Variants of a minibinder against GrpE

The target is the nucleotide exchange factor GrpE: MADTQPIMIEVGAGELIDKITILNIKSERMSDEAKLKNVRHELGVLSAARDAALEDTAELQKLTAALKEVNEALWVIEDDIRECERDKDFGEKFVALARAVYVTNDKRAALKKDINLETGATIVEEKSYTEFD

The starting binder, which is the first parent sequence: SYELTPEGKAEVREVLEALKAKYPEYNLDGLIKELDNIENAGEYMIAVHSMAEFMASEDGESYDLDLDDFDKDPRSYRSRLIRFLRRLIRRKQ

Modelled complex:
Amino acid sequence: MADTQPIMIEVGAGELIDKITILNIKSERMSDEAKLKNVRHELGVLSAARDAALEDTAELQKLTAALKEVNEALWVIEDDIRECERDKDFGEKFVALARAVYVTNDKRAALKKDINLETGATIVEEKSYTEFD
Amino acid sequence: SYELTPEGKAEVREVLEALKAKYPEYNLDGLIKELDNIENAGEYMIAVHSMAEFMASEDGESYDLDLDDFDKDPRSYRSRLIRFLRRLIRRKQ
């Protein structure tokens, strides 16, 4: 209980950039100020880690933009799925949306792998206490 | 790489038809129709997973299936998902 030391874990650069793009999207699209305060804080922490660990090459900028576009597509697809769910409608549109989530997540995973290859780096990320226990 | 056998498809169809009969406010026709034309069984099971998770939340039921478990052992995952859906079918109103 008294131990408040952060737990450090290694993550790939792709995982870090993925989280940053998602936090950017949240900061652009959420309206709840309490949640936005937390989003902005975490974005600041992870952006500092990125800036300290990674060279900001043109290729990384391109991959980051592409990953953000994929995560933006997922945001919209998930909104559309929730609309089908609210209507209790698991018809053809719902099935197509569920397929789109799967296909789009494949693109997301490939971009994260490309970022790992471009950077060649393993990023140490500060986490809460129990991630690897 | 994961595929549904004819026996697996028949089991999923049986459960979805029973679920449709018990919960007529839900349109399950897309999921039932897709069984005849599955292009990717993994994508299909993700769709069934998403429906089951929503129905659990609407009924106040816990839904303990982790989609990550599907990649590790798809047959075990499918059996647990089918068992969950059968619980919804047998539930008293």

Every structure and outcome here is a computed prediction, and none is measured in an assay.

Problem: The binder takes tyrosine 26 to aspartate, leucine 28 to tyrosine and serine 50 to leucine. The first two old residues touch target Phe90, and the serine hydrogen-bonds to target Glu85. Gain, loss or wash?

Solution: A predicted wash, so the parent sequence stays. Binder Asp26 loses target Phe90, the new tyrosine keeps it, and the leucine meets target Ala98, perhaps offsetting the lost hydrogen bond.

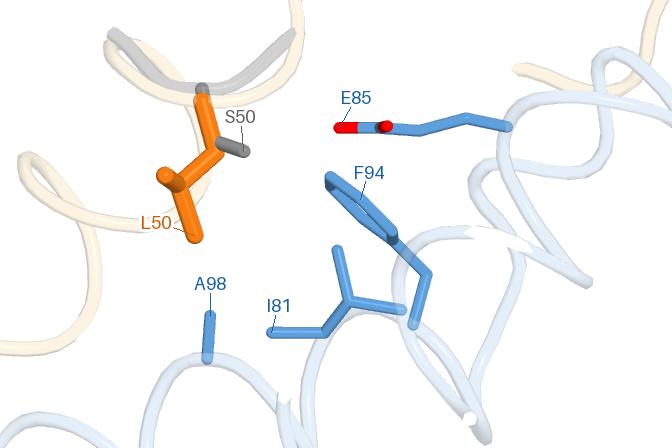
Serine 50 (gray) to leucine (orange), with target Glu85, Phe94 and Ala98 in blue. Dashes in these pictures mark polar contacts in a single prediction; only those that persist from model to model count as bonds in the text.

Problem: Binder residues 25 to 27 and 31 hold the target's Lys88 to Phe90 loop. Do glutamate 25 to glutamine, tyrosine 26 to glutamine, asparagine 27 to leucine and leucine 31 to isoleucine cost any binding?

Solution: Yes, much predicted binding is lost. The model cannot place this variant reliably, so no contacts explain the loss.

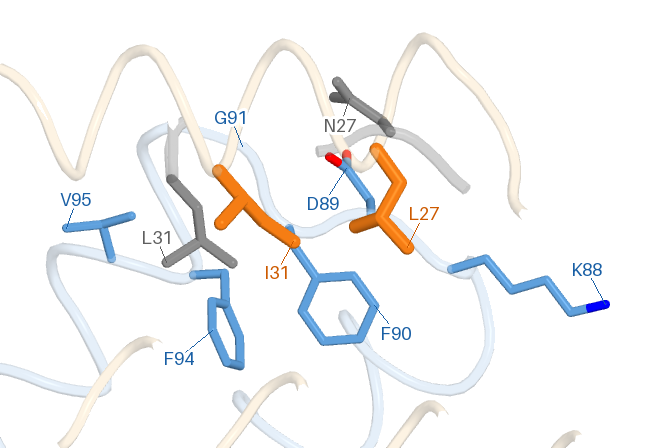
Asparagine 27 to leucine and leucine 31 to isoleucine, overlaid on the parent's pose near target Asp89 and Phe90.

Problem: Binder Tyr26 and Met51 touch target Phe90, and binder Asn27 hydrogen-bonds to target Asp89. Do tyrosine 26 to phenylalanine, asparagine 27 to glutamate and methionine 51 to leucine raise affinity?

Solution: No, they reduce predicted affinity. Binder Glu27 keeps its backbone hydrogen bonds but loses target Asp89, plausibly because the two acids repel. Binder Gly30 and Leu31 each lose a contact with target Phe90.

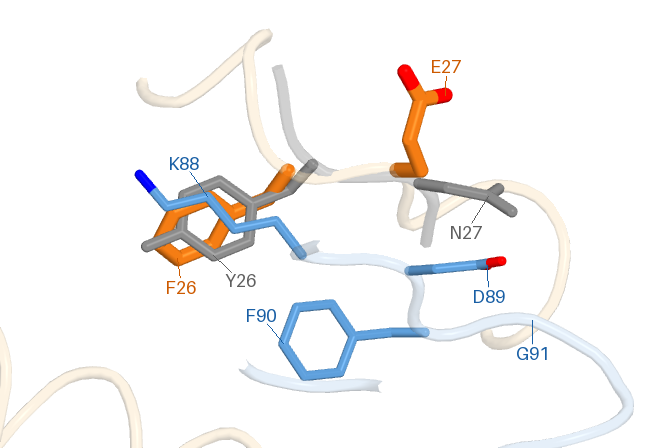
Asparagine 27 to glutamate and tyrosine 26 to phenylalanine, beside target Lys88, Asp89 and Phe90.

Problem: Binder Tyr26 and Leu28 rest on target Phe90, and binder Glu43 forms a salt bridge with target Arg99. Is binding enhanced by tyrosine 26 to glutamine, leucine 28 to phenylalanine and glutamate 43 to threonine?

Solution: No, modelled binding is diminished. The glutamine leaves target Phe90 and the threonine cannot form the salt bridge. Either may contribute, although the first variant tolerates a similar loss at position 26.

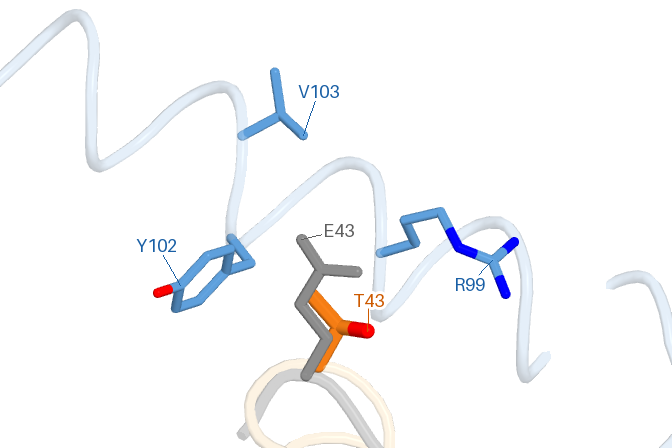
Glutamate 43 to threonine, beside target Arg99 and Tyr102.

Problem: Binder Leu28 and Phe54 both contact target Phe90. With leucine 28 to glutamate and phenylalanine 54 to tryptophan, would binding get stronger?

Solution: No, it is predicted to weaken greatly, and no dependable pose emerges. A charge and a bulkier ring may both fit poorly around the target's nonpolar phenylalanine.

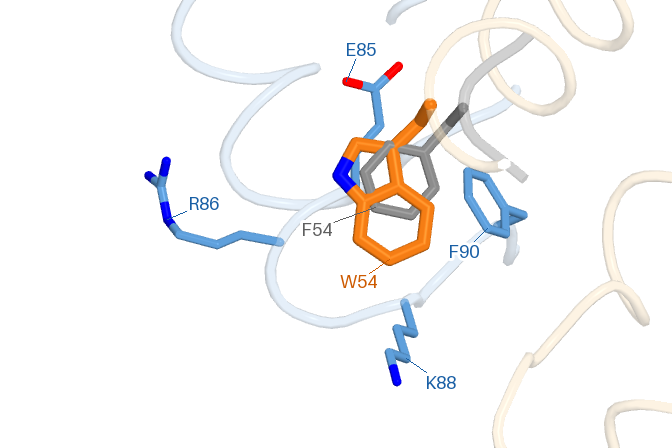
Phenylalanine 54 to tryptophan, beside target Glu85 and Phe90.

Problem: Binder Gly30 bonds to the backbone of target Phe90, binder Phe54 lies against that residue, and binder Glu43 pairs with target Arg99. Is binding better or worse with glycine 30 to methionine, glutamate 43 to glutamine and phenylalanine 54 to arginine?

Solution: Far worse in the prediction, with the binder's placement uncertain. Putting a charge where a ring shelters target Phe90 is one possible cause.

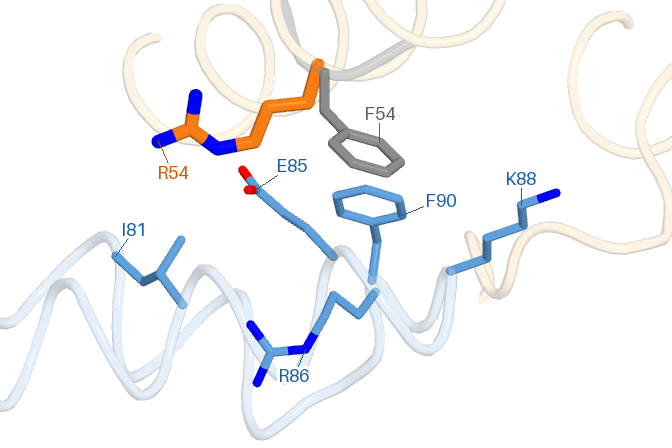
Phenylalanine 54 to arginine, overlaid on the parent's pose near target Glu85 and Phe90.

Problem: The binder takes aspartate 29 to tryptophan, lysine 33 to arginine and phenylalanine 54 to leucine. The old residues respectively graze target Phe90, pair with target Glu92, and touch target Glu85 and Phe90. Gain, loss or wash?

Solution: A large predicted loss, without a trustworthy pose. Position 54 again comes under suspicion, though its mutation is not isolated.

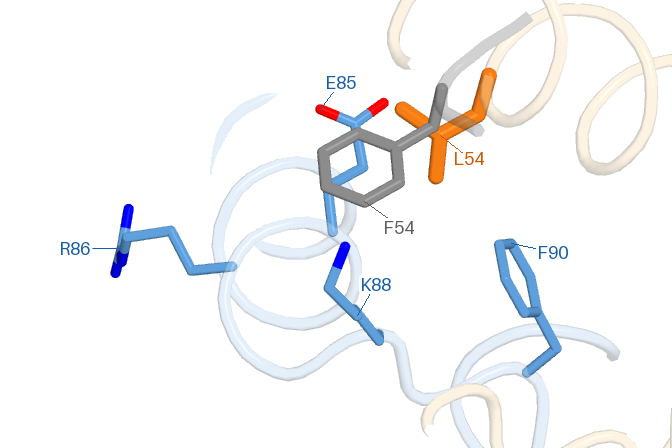
Phenylalanine 54 to leucine, beside target Glu85 and Phe90.

Problem: Binder Met51 and Phe54 both press against target Phe90. Do methionine 51 to lysine and phenylalanine 54 to tryptophan cost anything?

Solution: Yes, predicted binding falls sharply and the pose is unresolved. Added charge and bulk probably disturb this nonpolar cluster.

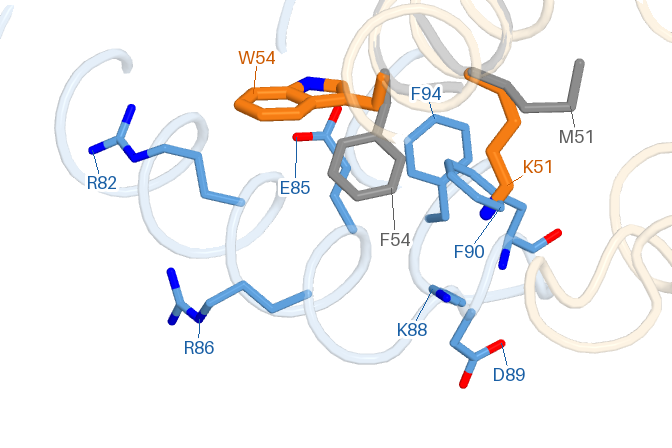
Phenylalanine 54 to tryptophan and methionine 51 to lysine, overlaid on the parent's pose near target Phe90 and Phe94.

Problem: Binder Lys33, Glu43 and Ser50 make polar bonds with target Glu92, Arg99 and Glu85, respectively. Do lysine 33 to methionine, glutamate 43 to arginine and serine 50 to glutamine gain affinity?

Solution: No, computed affinity is about unchanged. Those bonds disappear, but binder Arg43 touches target Tyr102 and pairs with target Asp106, which may compensate.

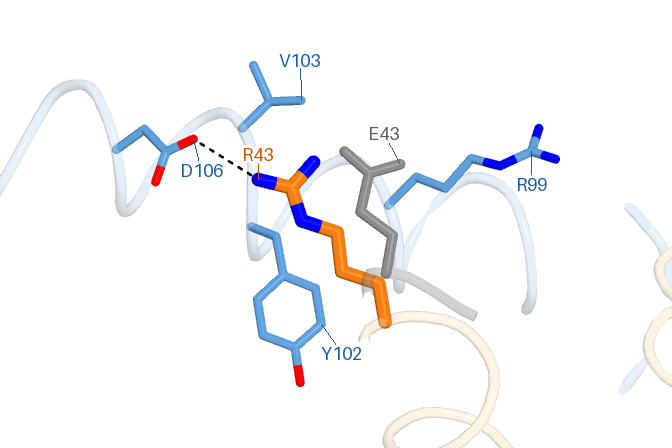
Glutamate 43 to arginine, beside target Arg99, Tyr102 and Asp106.

Problem: Binder Ser50 contacts target Glu85 and Phe94, while binder Leu67 has no consistent partner. Is binding enhanced by serine 50 to arginine and leucine 67 to phenylalanine?

Solution: Yes, predicted binding is enhanced, and this variant becomes the parent sequence. Binder Arg50 forms a salt bridge with target Glu78 and lies against target Ile81 and Phe94, while binder Phe67 reaches target Tyr102. Both longer side chains may help by spanning gaps.

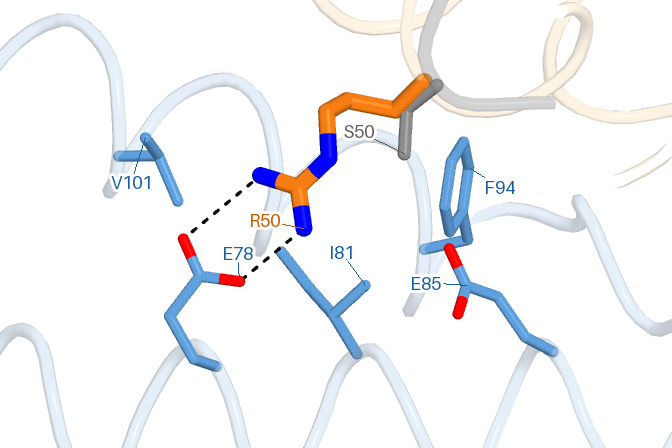
Serine 50 to arginine, beside target Glu78, Ile81 and Phe94.

Problem: Binder Tyr26, Leu28 and Phe54 surround target Phe90, and binder Gly42 skims target Tyr102. Would tyrosine 26 to tryptophan, leucine 28 to lysine, glycine 42 to valine and phenylalanine 54 to leucine strengthen binding?

Solution: No, it is expected to weaken greatly. The tryptophan retains target Phe90 and the valine gains target Tyr102, but binder Lys28 and Leu54 largely release target Phe90, a likely cause.

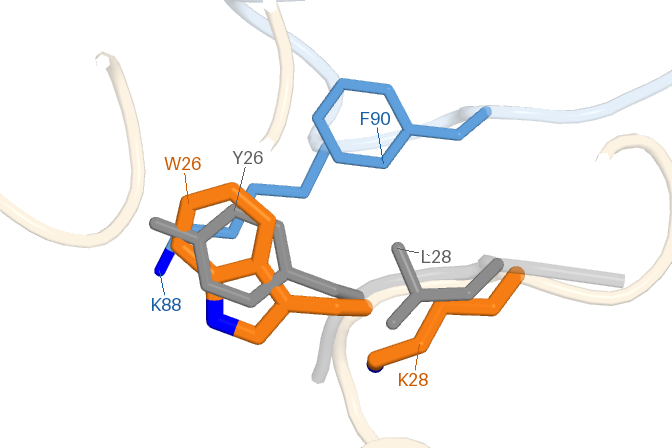
Tyrosine 26 to tryptophan and leucine 28 to lysine, beside target Lys88 and Phe90.

Problem: Binder Tyr26 rests on target Lys88 and Phe90, and binder Ala47 just reaches target Phe94 and Ala98. Is binding better or worse with tyrosine 26 to glutamine and alanine 47 to valine?

Solution: Worse; predicted binding drops steeply. Branched valine may crowd the target helix, but there is no reliable pose to confirm this.

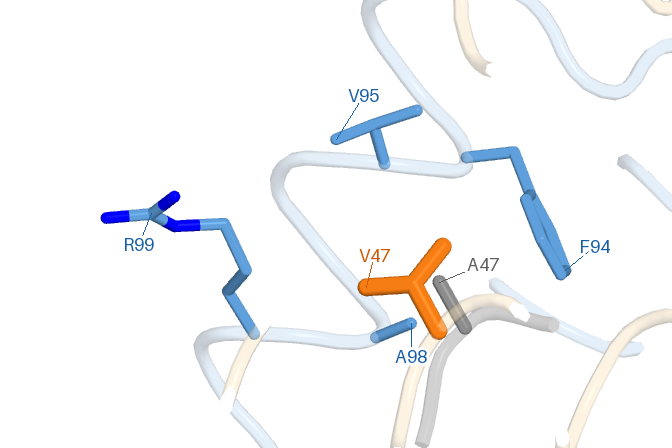
Alanine 47 to valine, beside target Phe94 and Ala98.

Problem: The binder takes glutamate 34 to alanine, glycine 42 to alanine, glutamate 43 to glycine and isoleucine 46 to tyrosine. Both glutamates pair with target Arg99, and the isoleucine touches target Ala98 and Tyr102. Gain, loss or wash?

Solution: A predicted gain, and all four mutations enter the parent sequence. Binder Tyr46 covers target Ala98 and Val101, binder Ala42 meets target Tyr102, and binder Arg50 adds a salt bridge to target Glu85. Together these seem to outweigh the lost pairing with target Arg99.

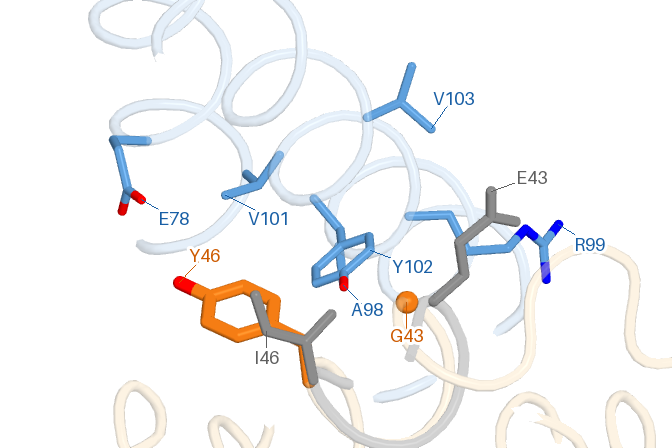
Isoleucine 46 to tyrosine and glutamate 43 to glycine, beside target Ala98, Arg99, Val101 and Tyr102.

Problem: Binder Tyr26 contacts target Lys88 and Phe90, while binder Asn40 only brushes the target around Tyr102. Do tyrosine 26 to tryptophan and asparagine 40 to glutamate cost anything?

Solution: No, predicted binding holds, and the parent sequence stays. The tryptophan keeps both partners, suggesting room for a larger ring, and the glutamate remains peripheral.

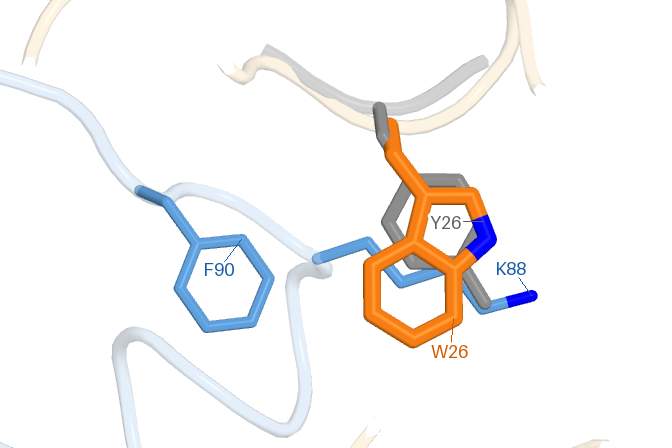
Tyrosine 26 to tryptophan, beside target Lys88 and Phe90.

Problem: Binder Ala42 touches target Tyr102, binder Tyr46 and Phe54 touch target Val101 and Phe90 respectively, and binder Tyr63 lacks a steady partner. Do alanine 42 to glycine, tyrosine 46 to phenylalanine, phenylalanine 54 to tyrosine and tyrosine 63 to leucine raise affinity?

Solution: No, modelled affinity is about the same, and nothing is kept. Both new rings preserve their packing, and binder Tyr54 adds a hydrogen bond to the backbone of target Glu85. A six-membered ring appears to suit position 54.

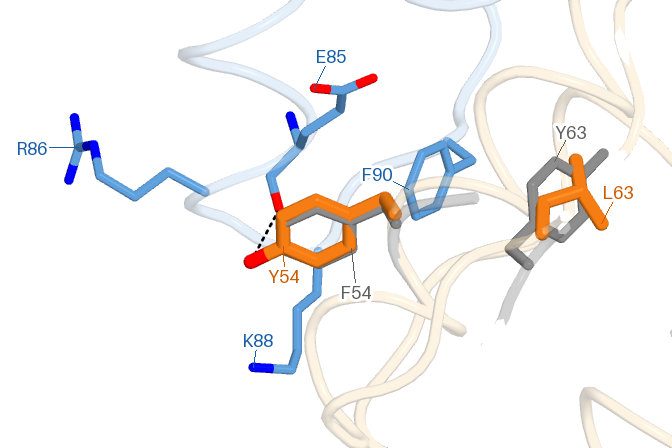
Phenylalanine 54 to tyrosine and tyrosine 63 to leucine, with target Glu85 and Phe90.

Problem: Binder Met51 touches target Phe90, and binder Glu58 hardly reaches target Lys88. Is binding enhanced by methionine 51 to valine and glutamate 58 to aspartate?

Solution: No, predicted binding is essentially unaltered, so the parent sequence stays. The valine contacts target Phe90 and Phe94 and the aspartate pairs with target Lys88, but lost contacts at binder positions 25, 27 and 30 may cancel any benefit.

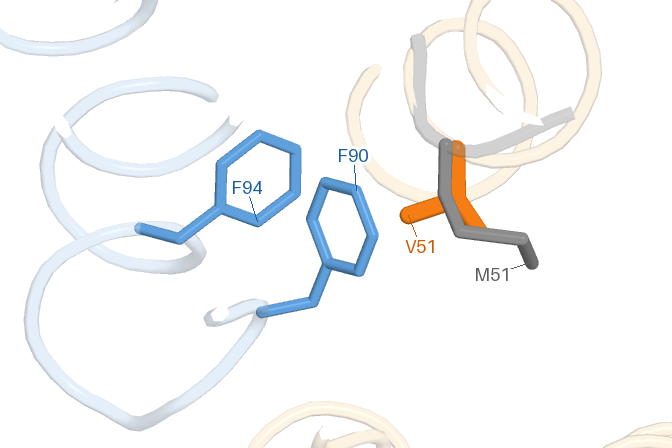
Methionine 51 to valine, beside target Phe90 and Phe94.

Problem: Binder Leu31 lies against target Phe90, binder Glu39 grazes target Arg99, and binder Arg50 bridges target Glu78 and Glu85. Would leucine 31 to valine, glutamate 39 to arginine and arginine 50 to histidine strengthen binding?

Solution: No, it is predicted to weaken instead. The shorter, mostly uncharged histidine loses both salt bridges, a likely contributor. The valine also shifts its packing to target Phe94.

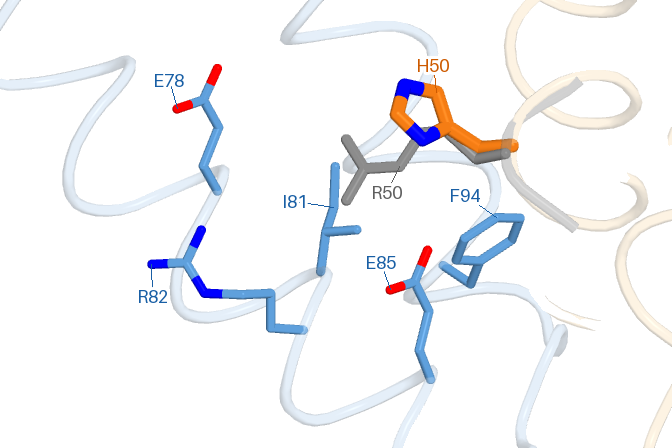
Arginine 50 to histidine, beside target Glu78, Glu85 and Phe94.

Problem: Binder Gly30 bonds to the backbone of target Phe90, and binder Ala34 scarcely meets target Val95 and Arg99. Is binding better or worse with glycine 30 to tyrosine and alanine 34 to glutamate?

Solution: Neither; it is predicted to be about the same, and the parent sequence stays. The tyrosine covers target Gly91, Glu92 and Val95, and the glutamate regains target Arg99. Binder positions 30 and 31 let go of target Phe90, apparently an even trade.

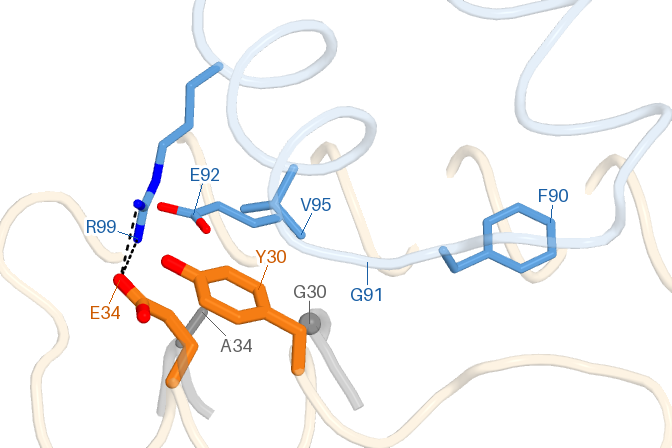
Glycine 30 to tyrosine and alanine 34 to glutamate, beside target Phe90, Glu92, Val95 and Arg99.

Problem: The binder takes alanine 42 to glycine, glycine 43 to isoleucine and aspartate 71 to lysine. The alanine rests on target Tyr102, which the other two old residues only skim. Gain, loss or wash?

Solution: A predicted gain, giving a new parent sequence. Binder Gly42 eases off target Tyr102, but binder Ile43 settles against target Arg99 and Tyr102, and binder Lys71 forms a salt bridge with target Asp106. The added packing and the complementary charge may both help.

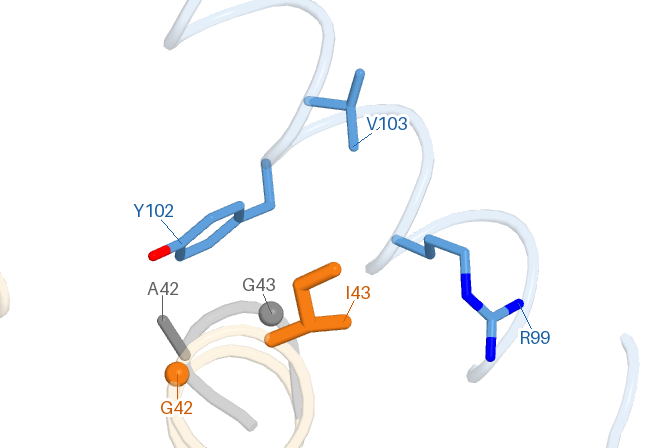
Glycine 43 to isoleucine and alanine 42 to glycine, beside target Arg99 and Tyr102.

This last variant is the best overall, predicted to bind far better than the start: SYELTPEGKAEVREVLEALKAKYPEYNLDGLIKALDNIENAGIYMYAVHRMAEFMASEDGESYDLDFDDFKKDPRSYRSRLIRFLRRLIRRKQ

It differs from the starting binder at Ala34, Ile43, Tyr46, Arg50, Phe67 and Lys71.

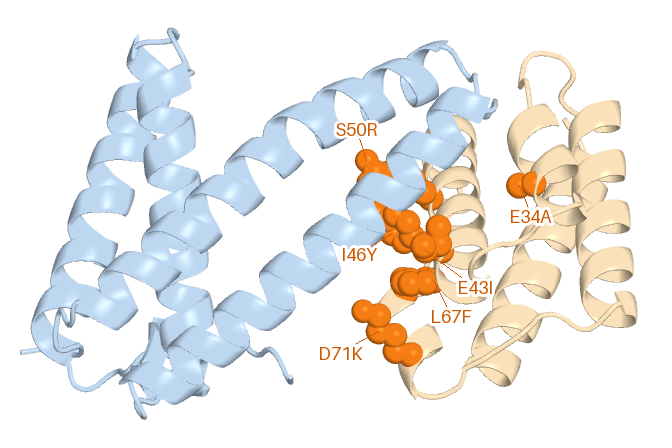
The whole final complex, with the target pale blue, the binder pale orange and the side chains that differ from the start as orange spheres.

The predictions favor a binder that encloses target Phe90 with nonpolar side chains at positions 28, 31 and 51 and phenylalanine or tyrosine at 54. Binder Asn27 suits the same target loop, bonding to its backbone and to Asp89, while position 26 tolerates more variety.

Along the target helices, they favor arginine at binder position 50 for target Glu78 and Glu85, and an aromatic ring at 46 over target Ala98 and Val101. They also favor hydrophobic side chains at 43 and 67 against target Tyr102, and a positive charge, such as binder Lys71, near target Asp106. Salt bridges from binder positions 34 and 43 to target Arg99 appear dispensable.

Because the mutations all come in groups, what to avoid is an inference. On the binder, the predictions argue against charge at 28 or 51, leucine, tryptophan or arginine at 54, histidine at 50, added bulk at 47, and replacing Asn27 or Leu31.